User: How does a small protein grip a site made of exposed strands, aromatic rings and neighbouring helices, where hydrogen bonds must compete with water? The target is Peptidase C56 from Inquilinus, possibly a single domain of it.

Target: MTDQPLANKTVAVLVANGFEETDMTEPQRALLAAGATIKLVSSEQALVNGWHGDGWGHYFTVDVVISDALAADFDALVVPGGERSVQKLASNPHTKRFLRGFVDGEKPLAMIGKAVTLLTVAERAAGRKLAASETEAESLQAAGAEIQEEAIFVDGPLVSAREDAASSALKDEVLRVFSDHAIALAAAA

Starting minibinder: GPRASPENARRAAEIALEAAIRDGLDVSRVRLYAELYSPSDGDYEYDVTVEDVDGEVLAAYRVRIQ

Computed backbone of the complex, before any changes:
Amino acid sequence: MTDQPLANKTVAVLVANGFEETDMTEPQRALLAAGATIKLVSSEQALVNGWHGDGWGHYFTVDVVISDALAADFDALVVPGGERSVQKLASNPHTKRFLRGFVDGEKPLAMIGKAVTLLTVAERAAGRKLAASETEAESLQAAGAEIQEEAIFVDGPLVSAREDAASSALKDEVLRVFSDHAIALAAAA
Amino acid sequence: GPRASPENARRAAEIALEAAIRDGLDVSRVRLYAELYSPSDGDYEYDVTVEDVDGEVLAAYRVRIQ
């Protein structure tokens, strides 16, 4: 494996107020160490507020407002969980188009916890094999997804994880999938 | 209570971010935590820490919101 497999790669992290901080900060540390540039994309202006434990956590700087974000400008996407964040993203009209850019372009995409339900908002859940919690499974199955037993599931470039997936395992799988994709692209050029 | 509104904490974080920029900190990958220090009469004071991605404190500000 190369030492910096994500050098020159830009990874978007799509969040709104209430996102589960560890779903971002754990993969972020691994991706930065692999050479990636990380950009927070949000419907919020300037600062987005995370959720940690049982309450509001930190404010994080927003790099791109979602209305200005184009999937073409990013190599990969991470979508943290958090019920409040997912609800806000689901109601934002730009979420659908932004997610579709990654799914349809077969770009690496990680969807964590309740964020996996945003595939139904994007109308891209049909035929997908997904890790999802019981509370999300009914709507995903109704949209044609196949819910897997695993806490983390990899379906090509798509990583999905239950809310209860171990943070260390999740970051390792995100890093591996994103890195393997980047290496494969470089080999094909 | 009403003195410790989410809007005040957010505004305190925004003010601290501006101060960090003026102080020459690289704020491209920071997080901020705004904690109500103590209400003064008619004002709220927040302690705001600016941290790097690893949680190390880079700067701290006391911000008054009226």

Reply: It has to match backbone polar groups while fitting side chains around the nonpolar ones. Every structure and binding effect here is computed, not measured. Substitutions always refer to the binder, and each candidate is compared with the incumbent, the best design so far.

User: Take Arg10Gln, Arg29Val and Leu32Gly. The binder's Arg10 hydrogen-bonds to the backbone of target Gln45 and Leu47 and touches Tyr59. Its Arg29 rests on target Leu32, while its own Leu32 pairs backbones with target Tyr59.

Reply: The combination is predicted to be strongly deleterious, with no reliable bound arrangement. Glycine may loosen the pairing strand, though the substitutions cannot be judged separately.

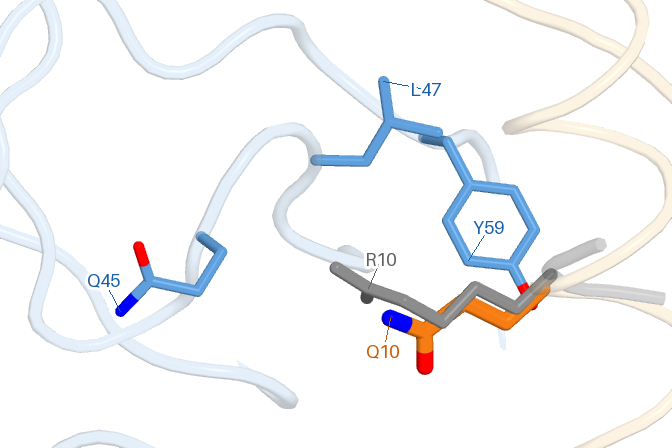
Arg10Gln near target Gln45, Leu47 and Tyr59, with the old side chain gray, the new one orange and target residues blue. In every panel, a dashed line is a polar contact in that particular model; the text follows the consensus of the predictions, so the two can differ.

User: What about Ala13Leu and Arg29Met? Helical Ala13 lies against target Tyr59, and the loop arginine against target Leu32.

Reply: This candidate underperforms in silico. Leu13 still meets Tyr59, and Met29 adds target Ile38, but binder Arg10 loses its backbone bond to Tyr59. The bulkier leucine may displace the helix.

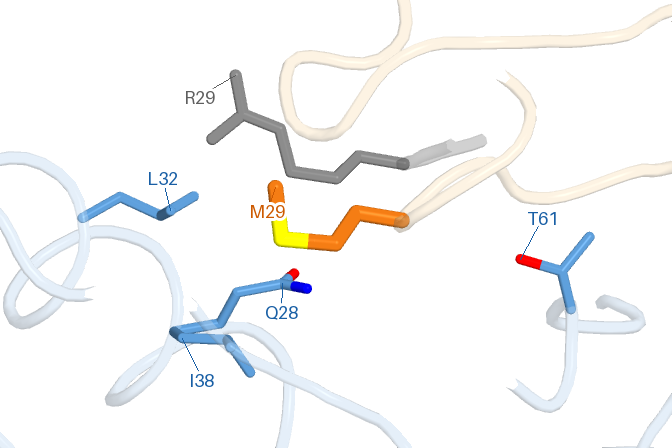
Arg29Met with target Gln28, Leu32, Ile38 and Thr61.

User: And Arg10Trp, Tyr33Asn and Val53Phe? Arg10 has its backbone bonds, Tyr33 covers target Gly57 and His58, and Val53 touches target Leu32.

Reply: Together they are predicted to be deleterious. Phe53 reaches target Met24, Gln28 and Phe60, but Trp10 drops the bonds to Gln45 and Leu47, and Asn33 hardly reaches His58. Losing the ring at 33 may cost more than the new rings supply.

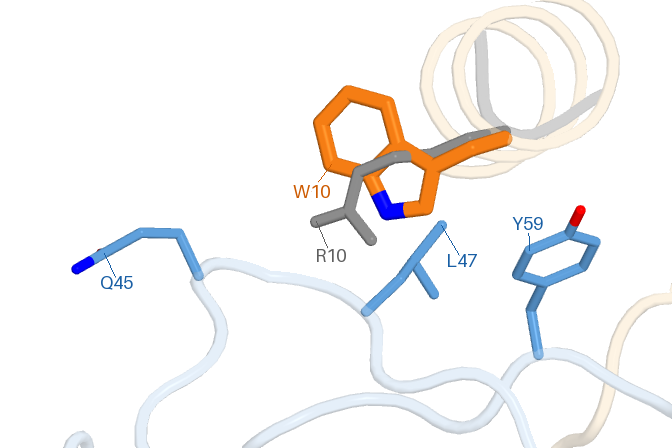
Arg10Trp beside target Gln45, Leu47 and Tyr59.

User: Binder Val27 and Val30 only graze the target around Thr61. How do Val27Tyr and Val30His fare?

Reply: They underperform badly in silico. Tyr27 lies against Thr61 and makes a backbone hydrogen bond with it, while His30 remains peripheral. These contacts do not explain the loss.

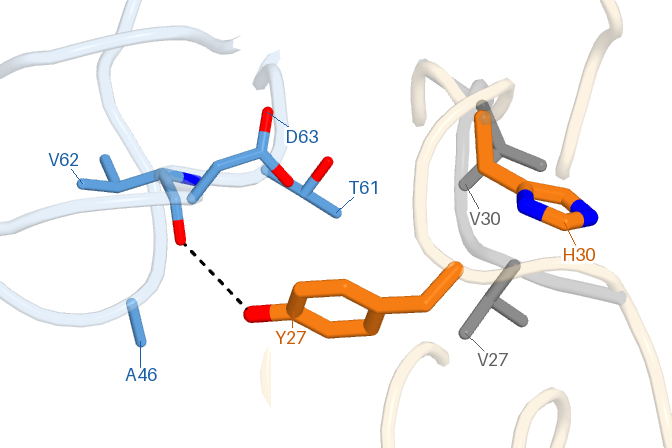
Val27Tyr and Val30His near target Ala46, Thr61, Val62 and Asp63.

User: Consider Ala9Arg, Glu14Leu and Tyr33Trp. Ala9 brushes target Tyr59, Glu14 brushes target Leu47, and Tyr33 covers Gly57 and His58.

Reply: The set is predicted to be beneficial and becomes the incumbent. Arg9 lies along Tyr59 and hydrogen-bonds to the Gly57 backbone, Leu14 settles against Leu47, and Trp33 keeps the tyrosine's partners. Binder Glu51 loses its bond to target His58. Trading a carboxylate for hydrocarbon beside Leu47 plausibly helps, but the credit is shared.

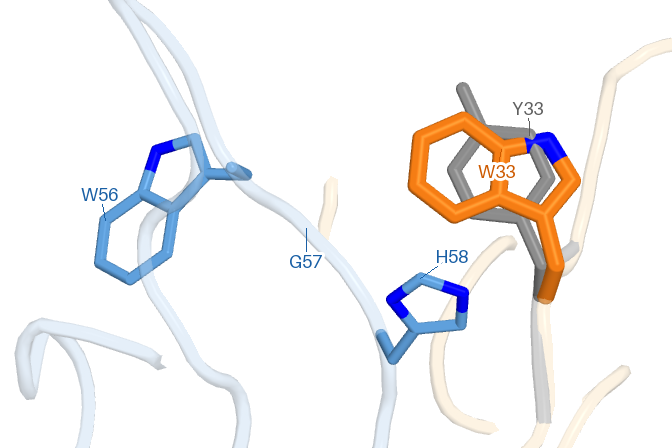
Tyr33Trp with target Trp56, Gly57 and His58.

User: What do Arg31Ile and Val53Gln do? Arg31 lies across target His58 and Phe60, and Val53 against target Leu32.

Reply: The prediction is deleterious. Ile31 retains both partners and Gln53 hydrogen-bonds to target Gln28, but the salt bridge from binder Asp54 to target Arg29 disappears. An exposed hydrogen bond may be poor compensation for valine's nonpolar contact.

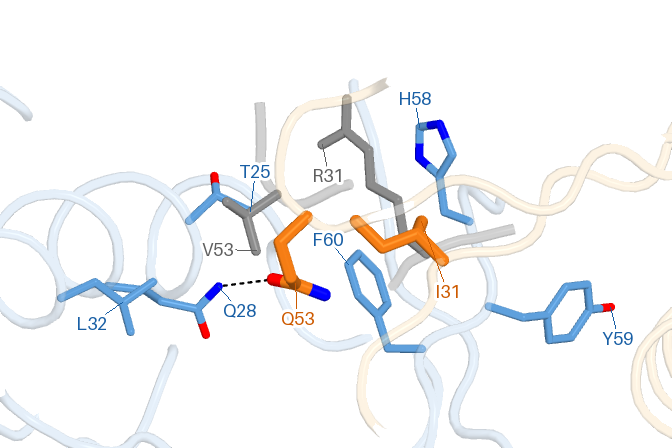
Arg31Ile and Val53Gln among target Gln28, Leu32, His58 and Phe60.

User: Suppose Arg31Trp accompanies Leu32Phe, changing the residue over His58 and Phe60 and the one pairing with Tyr59.

Reply: That pair falls behind the incumbent in silico. Trp31 adds target Thr25, and Phe32 keeps the pairing while contacting Leu47 and Tyr59. However, binder Leu17 and Ser28 lose target Thr61, and the Asp54 salt bridge goes. Adjacent large rings may shift the binder's seating.

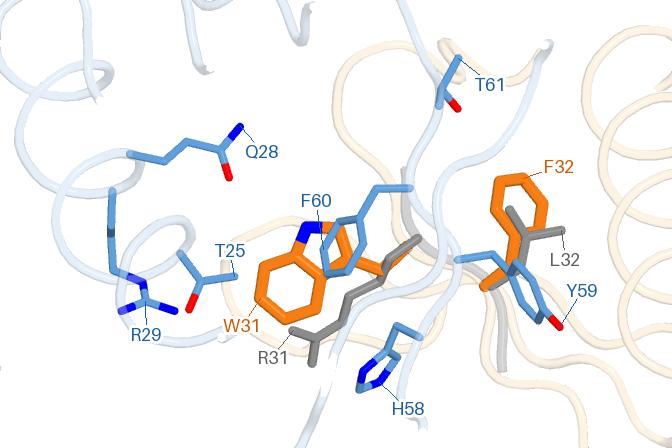
Arg31Trp and Leu32Phe near target Thr25, His58, Tyr59 and Phe60.

User: How about Arg9Phe and Arg10His? These arginines bond to the backbone of target Gly57 and Gln45, respectively, and both touch Tyr59.

Reply: They are predicted to be deleterious. Both bonds vanish and Phe9 scarcely meets Tyr59, although His10 holds on to it. Phenylalanine cannot donate arginine's side-chain hydrogen bond, which may account for part of the loss.

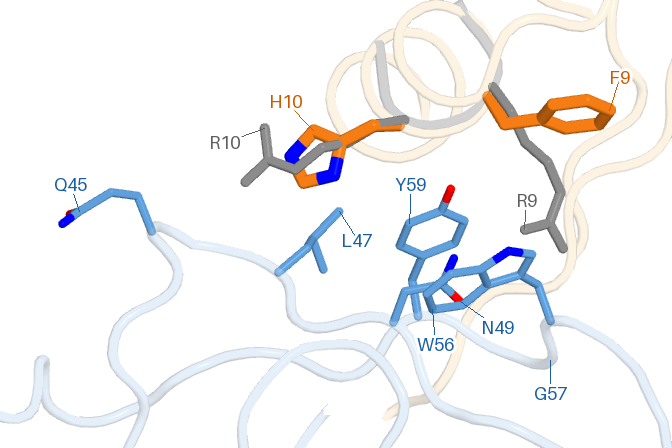
Arg9Phe and Arg10His around target Gln45, Gly57 and Tyr59.

User: And Arg10Gln with Arg29Asn? Binder Arg10 engages target Gln45 and Tyr59, and binder Arg29 touches target Leu32.

Reply: This candidate outperforms in silico and takes over as incumbent. Gln10 keeps the contact and backbone bond with Tyr59 but releases Gln45, and Asn29 still touches target Leu32. No added contact explains the gain; shedding positive charge near target Arg29 might contribute. Gln10 alone therefore seems an unlikely cause of the first candidate's collapse.

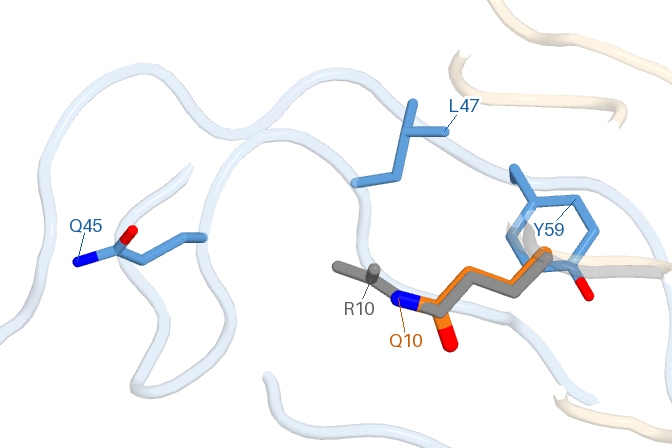
Arg10Gln alongside target Gln45, Leu47 and Tyr59.

User: Binder Ala13 sits against target Tyr59, and Ala34 just reaches it. What follows from Ala13Thr and Ala34Arg?

Reply: A large deleterious effect is predicted, and the binder finds no convincing placement. Either larger side chain could crowd the tyrosine.

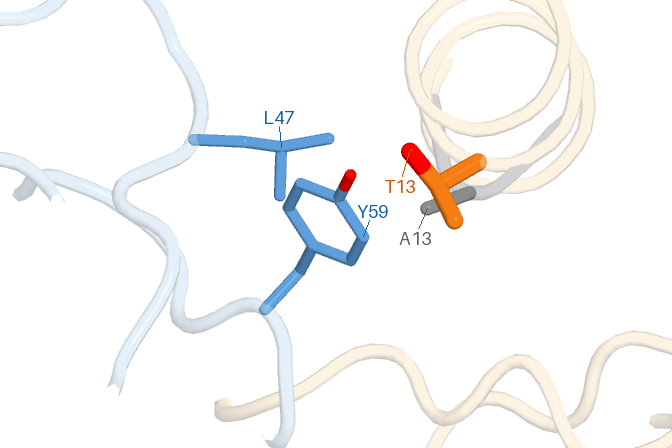
Ala13Thr near target Leu47 and Tyr59.

User: What of Leu14Ile and Leu32Tyr? Leu14 contacts target Leu47, and binder Leu32 provides the backbone pairing.

Reply: They are predicted to be neutral, so the incumbent stays. Ile14 keeps Leu47. Tyr32 preserves the pairing, spreads over target Leu47, Tyr59 and Phe60, and hydrogen-bonds to Thr61. Binder Leu17 loses Thr61, so the ring may be exchanging one contact for others.

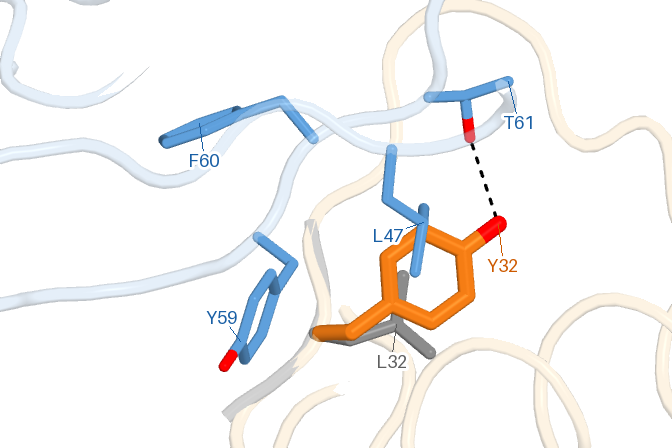
Leu32Tyr with target Leu47, Tyr59, Phe60 and Thr61.

User: Take Ala13Glu, Arg31Leu and Glu51Asp. Ala13 meets target Tyr59, Arg31 spans His58 and Phe60, and Glu51 now only skims His58.

Reply: In silico, this underperforms severely. Glu13 and Leu31 keep their partners, while Asp51 has no lasting contact. Binder Arg9 and Gln10 lose their bonds to target Gly57 and Tyr59, suggesting that glutamate disturbs the helix's fit.

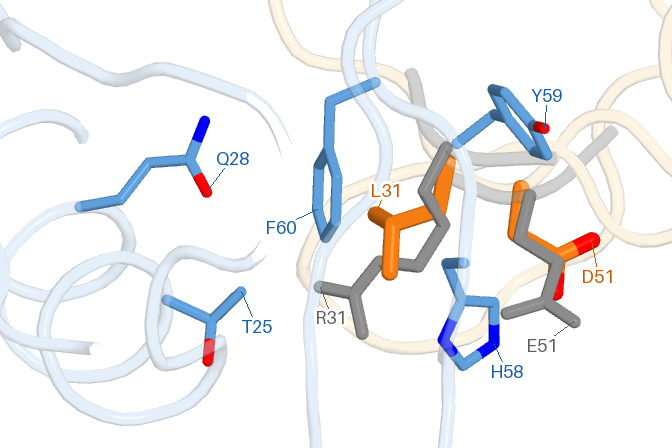
Arg31Leu and Glu51Asp near target His58, Tyr59 and Phe60.

User: Both binder Ala13 and Leu32 engage target Tyr59. What happens with Ala13Ser and Leu32Lys?

Reply: The predicted effect is strongly deleterious. Ser13 still touches Tyr59, and Lys32 keeps the pairing and bonds to target Thr61. Yet Gln10 loses its Tyr59 bond and Leu17 leaves Thr61. Polar groups may be costly where the binder's helix and strand meet.

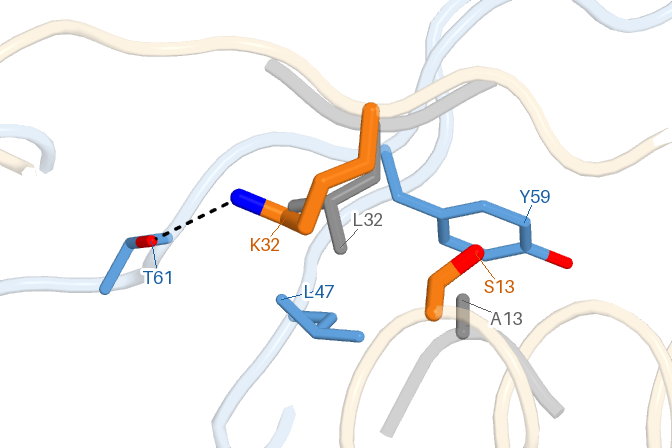
Ala13Ser and Leu32Lys beside target Leu47, Tyr59 and Thr61.

User: And Ala13Leu with Leu32Asp, at those same Tyr59 contacts?

Reply: That candidate trails far behind in silico. Leu13 touches Tyr59 and Asp32 still pairs with it, but Arg9 loses Gly57 and Tyr59, and Gln10 loses its backbone bond. Extra bulk and a partly buried charge are both plausible causes.

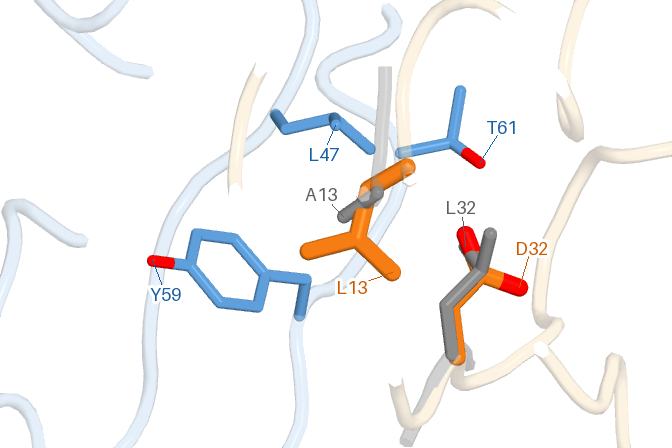
Ala13Leu and Leu32Asp beside target Leu47, Tyr59 and Thr61.

User: What if Leu32Lys comes with Glu51Gly, changing the pairing residue and the light contact with target His58?

Reply: The pair is predicted to be highly deleterious. Lys32 loses the pairing and moves onto target His58 and Phe60, while Gly51 makes no stable contact. Binder Leu17, Asn29 and Trp33 also lose contacts. Lysine and a flexible strand glycine may together unsettle the fold or its placement.

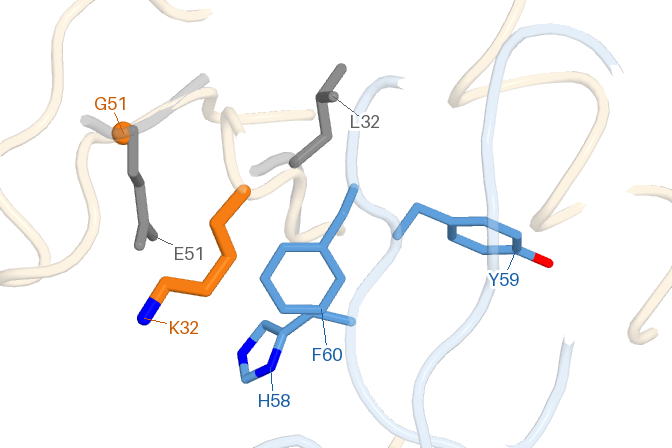
Leu32Lys and Glu51Gly near target His58, Tyr59 and Phe60, with the old binder superimposed on the new pose.

User: How do Ala34Ser and Asp54Leu compare? Ala34 grazes target Tyr59, and Asp54 forms the salt bridge with target Arg29.

Reply: They come out neutral in the prediction and are not kept. Ser34 rests against Tyr59 and Leu54 against the arginine. Nonpolar contact may replace the ion pair, or the pair may contribute little.

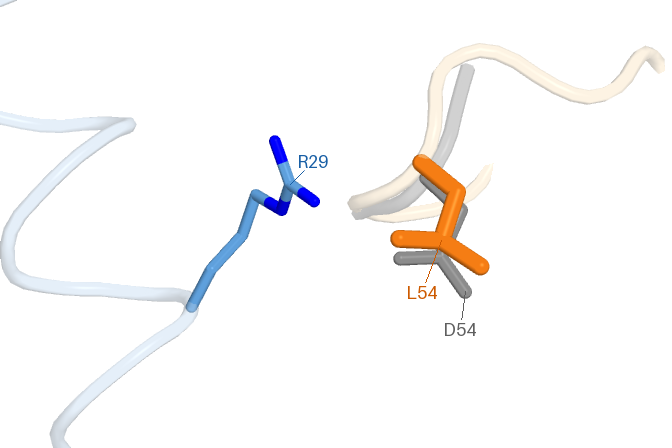
Asp54Leu next to target Arg29.

User: And Trp33Phe with Asp54Ser? Trp33 covers target Gly57 and His58, and Asp54 has that salt bridge.

Reply: Predicted binding is essentially unchanged, and the incumbent stands. Phe33 covers the same residues, while Ser54 hardly meets target Arg29. A smaller ring apparently suffices, and the salt bridge again looks dispensable.

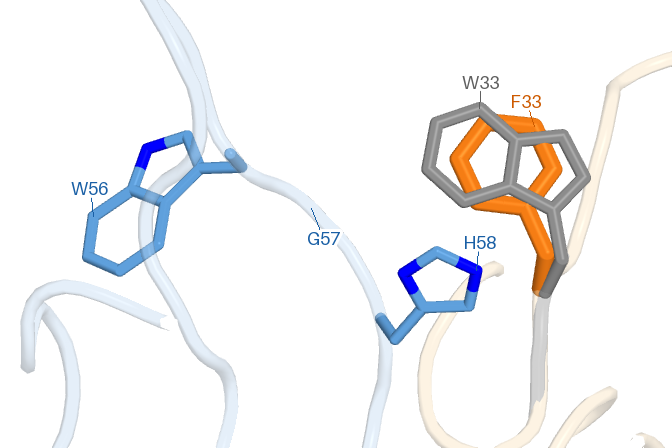
Trp33Phe with target Trp56, Gly57 and His58.

User: Which design is best overall?

Reply: The one carrying Ala9Arg, Arg10Gln, Glu14Leu, Arg29Asn and Tyr33Trp. It far outperforms the start in silico, with a confidently modelled interface.

Final minibinder: GPRASPENRQRAALIALEAAIRDGLDVSNVRLWAELYSPSDGDYEYDVTVEDVDGEVLAAYRVRIQ

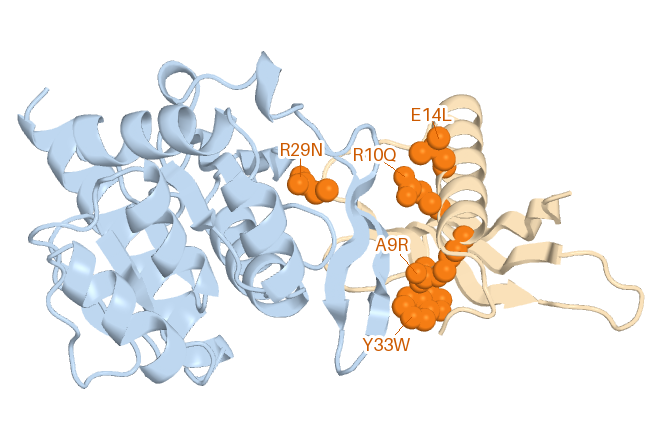
The final complex, with the target pale blue, the binder pale orange and side chains that differ from the start as orange spheres.

User: What does this target want from a binder?

Reply: The predictions favor a binder built around the target strand from Gly57 to Thr61. Target Tyr59 is central, pairing backbones with binder position 32 and meeting Arg9, Gln10 and Ala13 from the helix. Arg9 also bonds to the Gly57 backbone. Nonpolar side chains at binder 14 and 17 cover target Leu47, with 17 also reaching Thr61. An aromatic ring at 33 and arginine at 31 cover the stretch around target His58 and Phe60. Position 32 accepts leucine or tyrosine, neutral asparagine suits 29, and 54 is permissive.

The predictions argue against anything larger or more polar than alanine at 13, charge or glycine at 32, and replacing Arg31 or the valines at 27, 30 and 53, although each was tested only alongside other substitutions. They favor preserving the joint fit of helix and strand over simply adding contacts.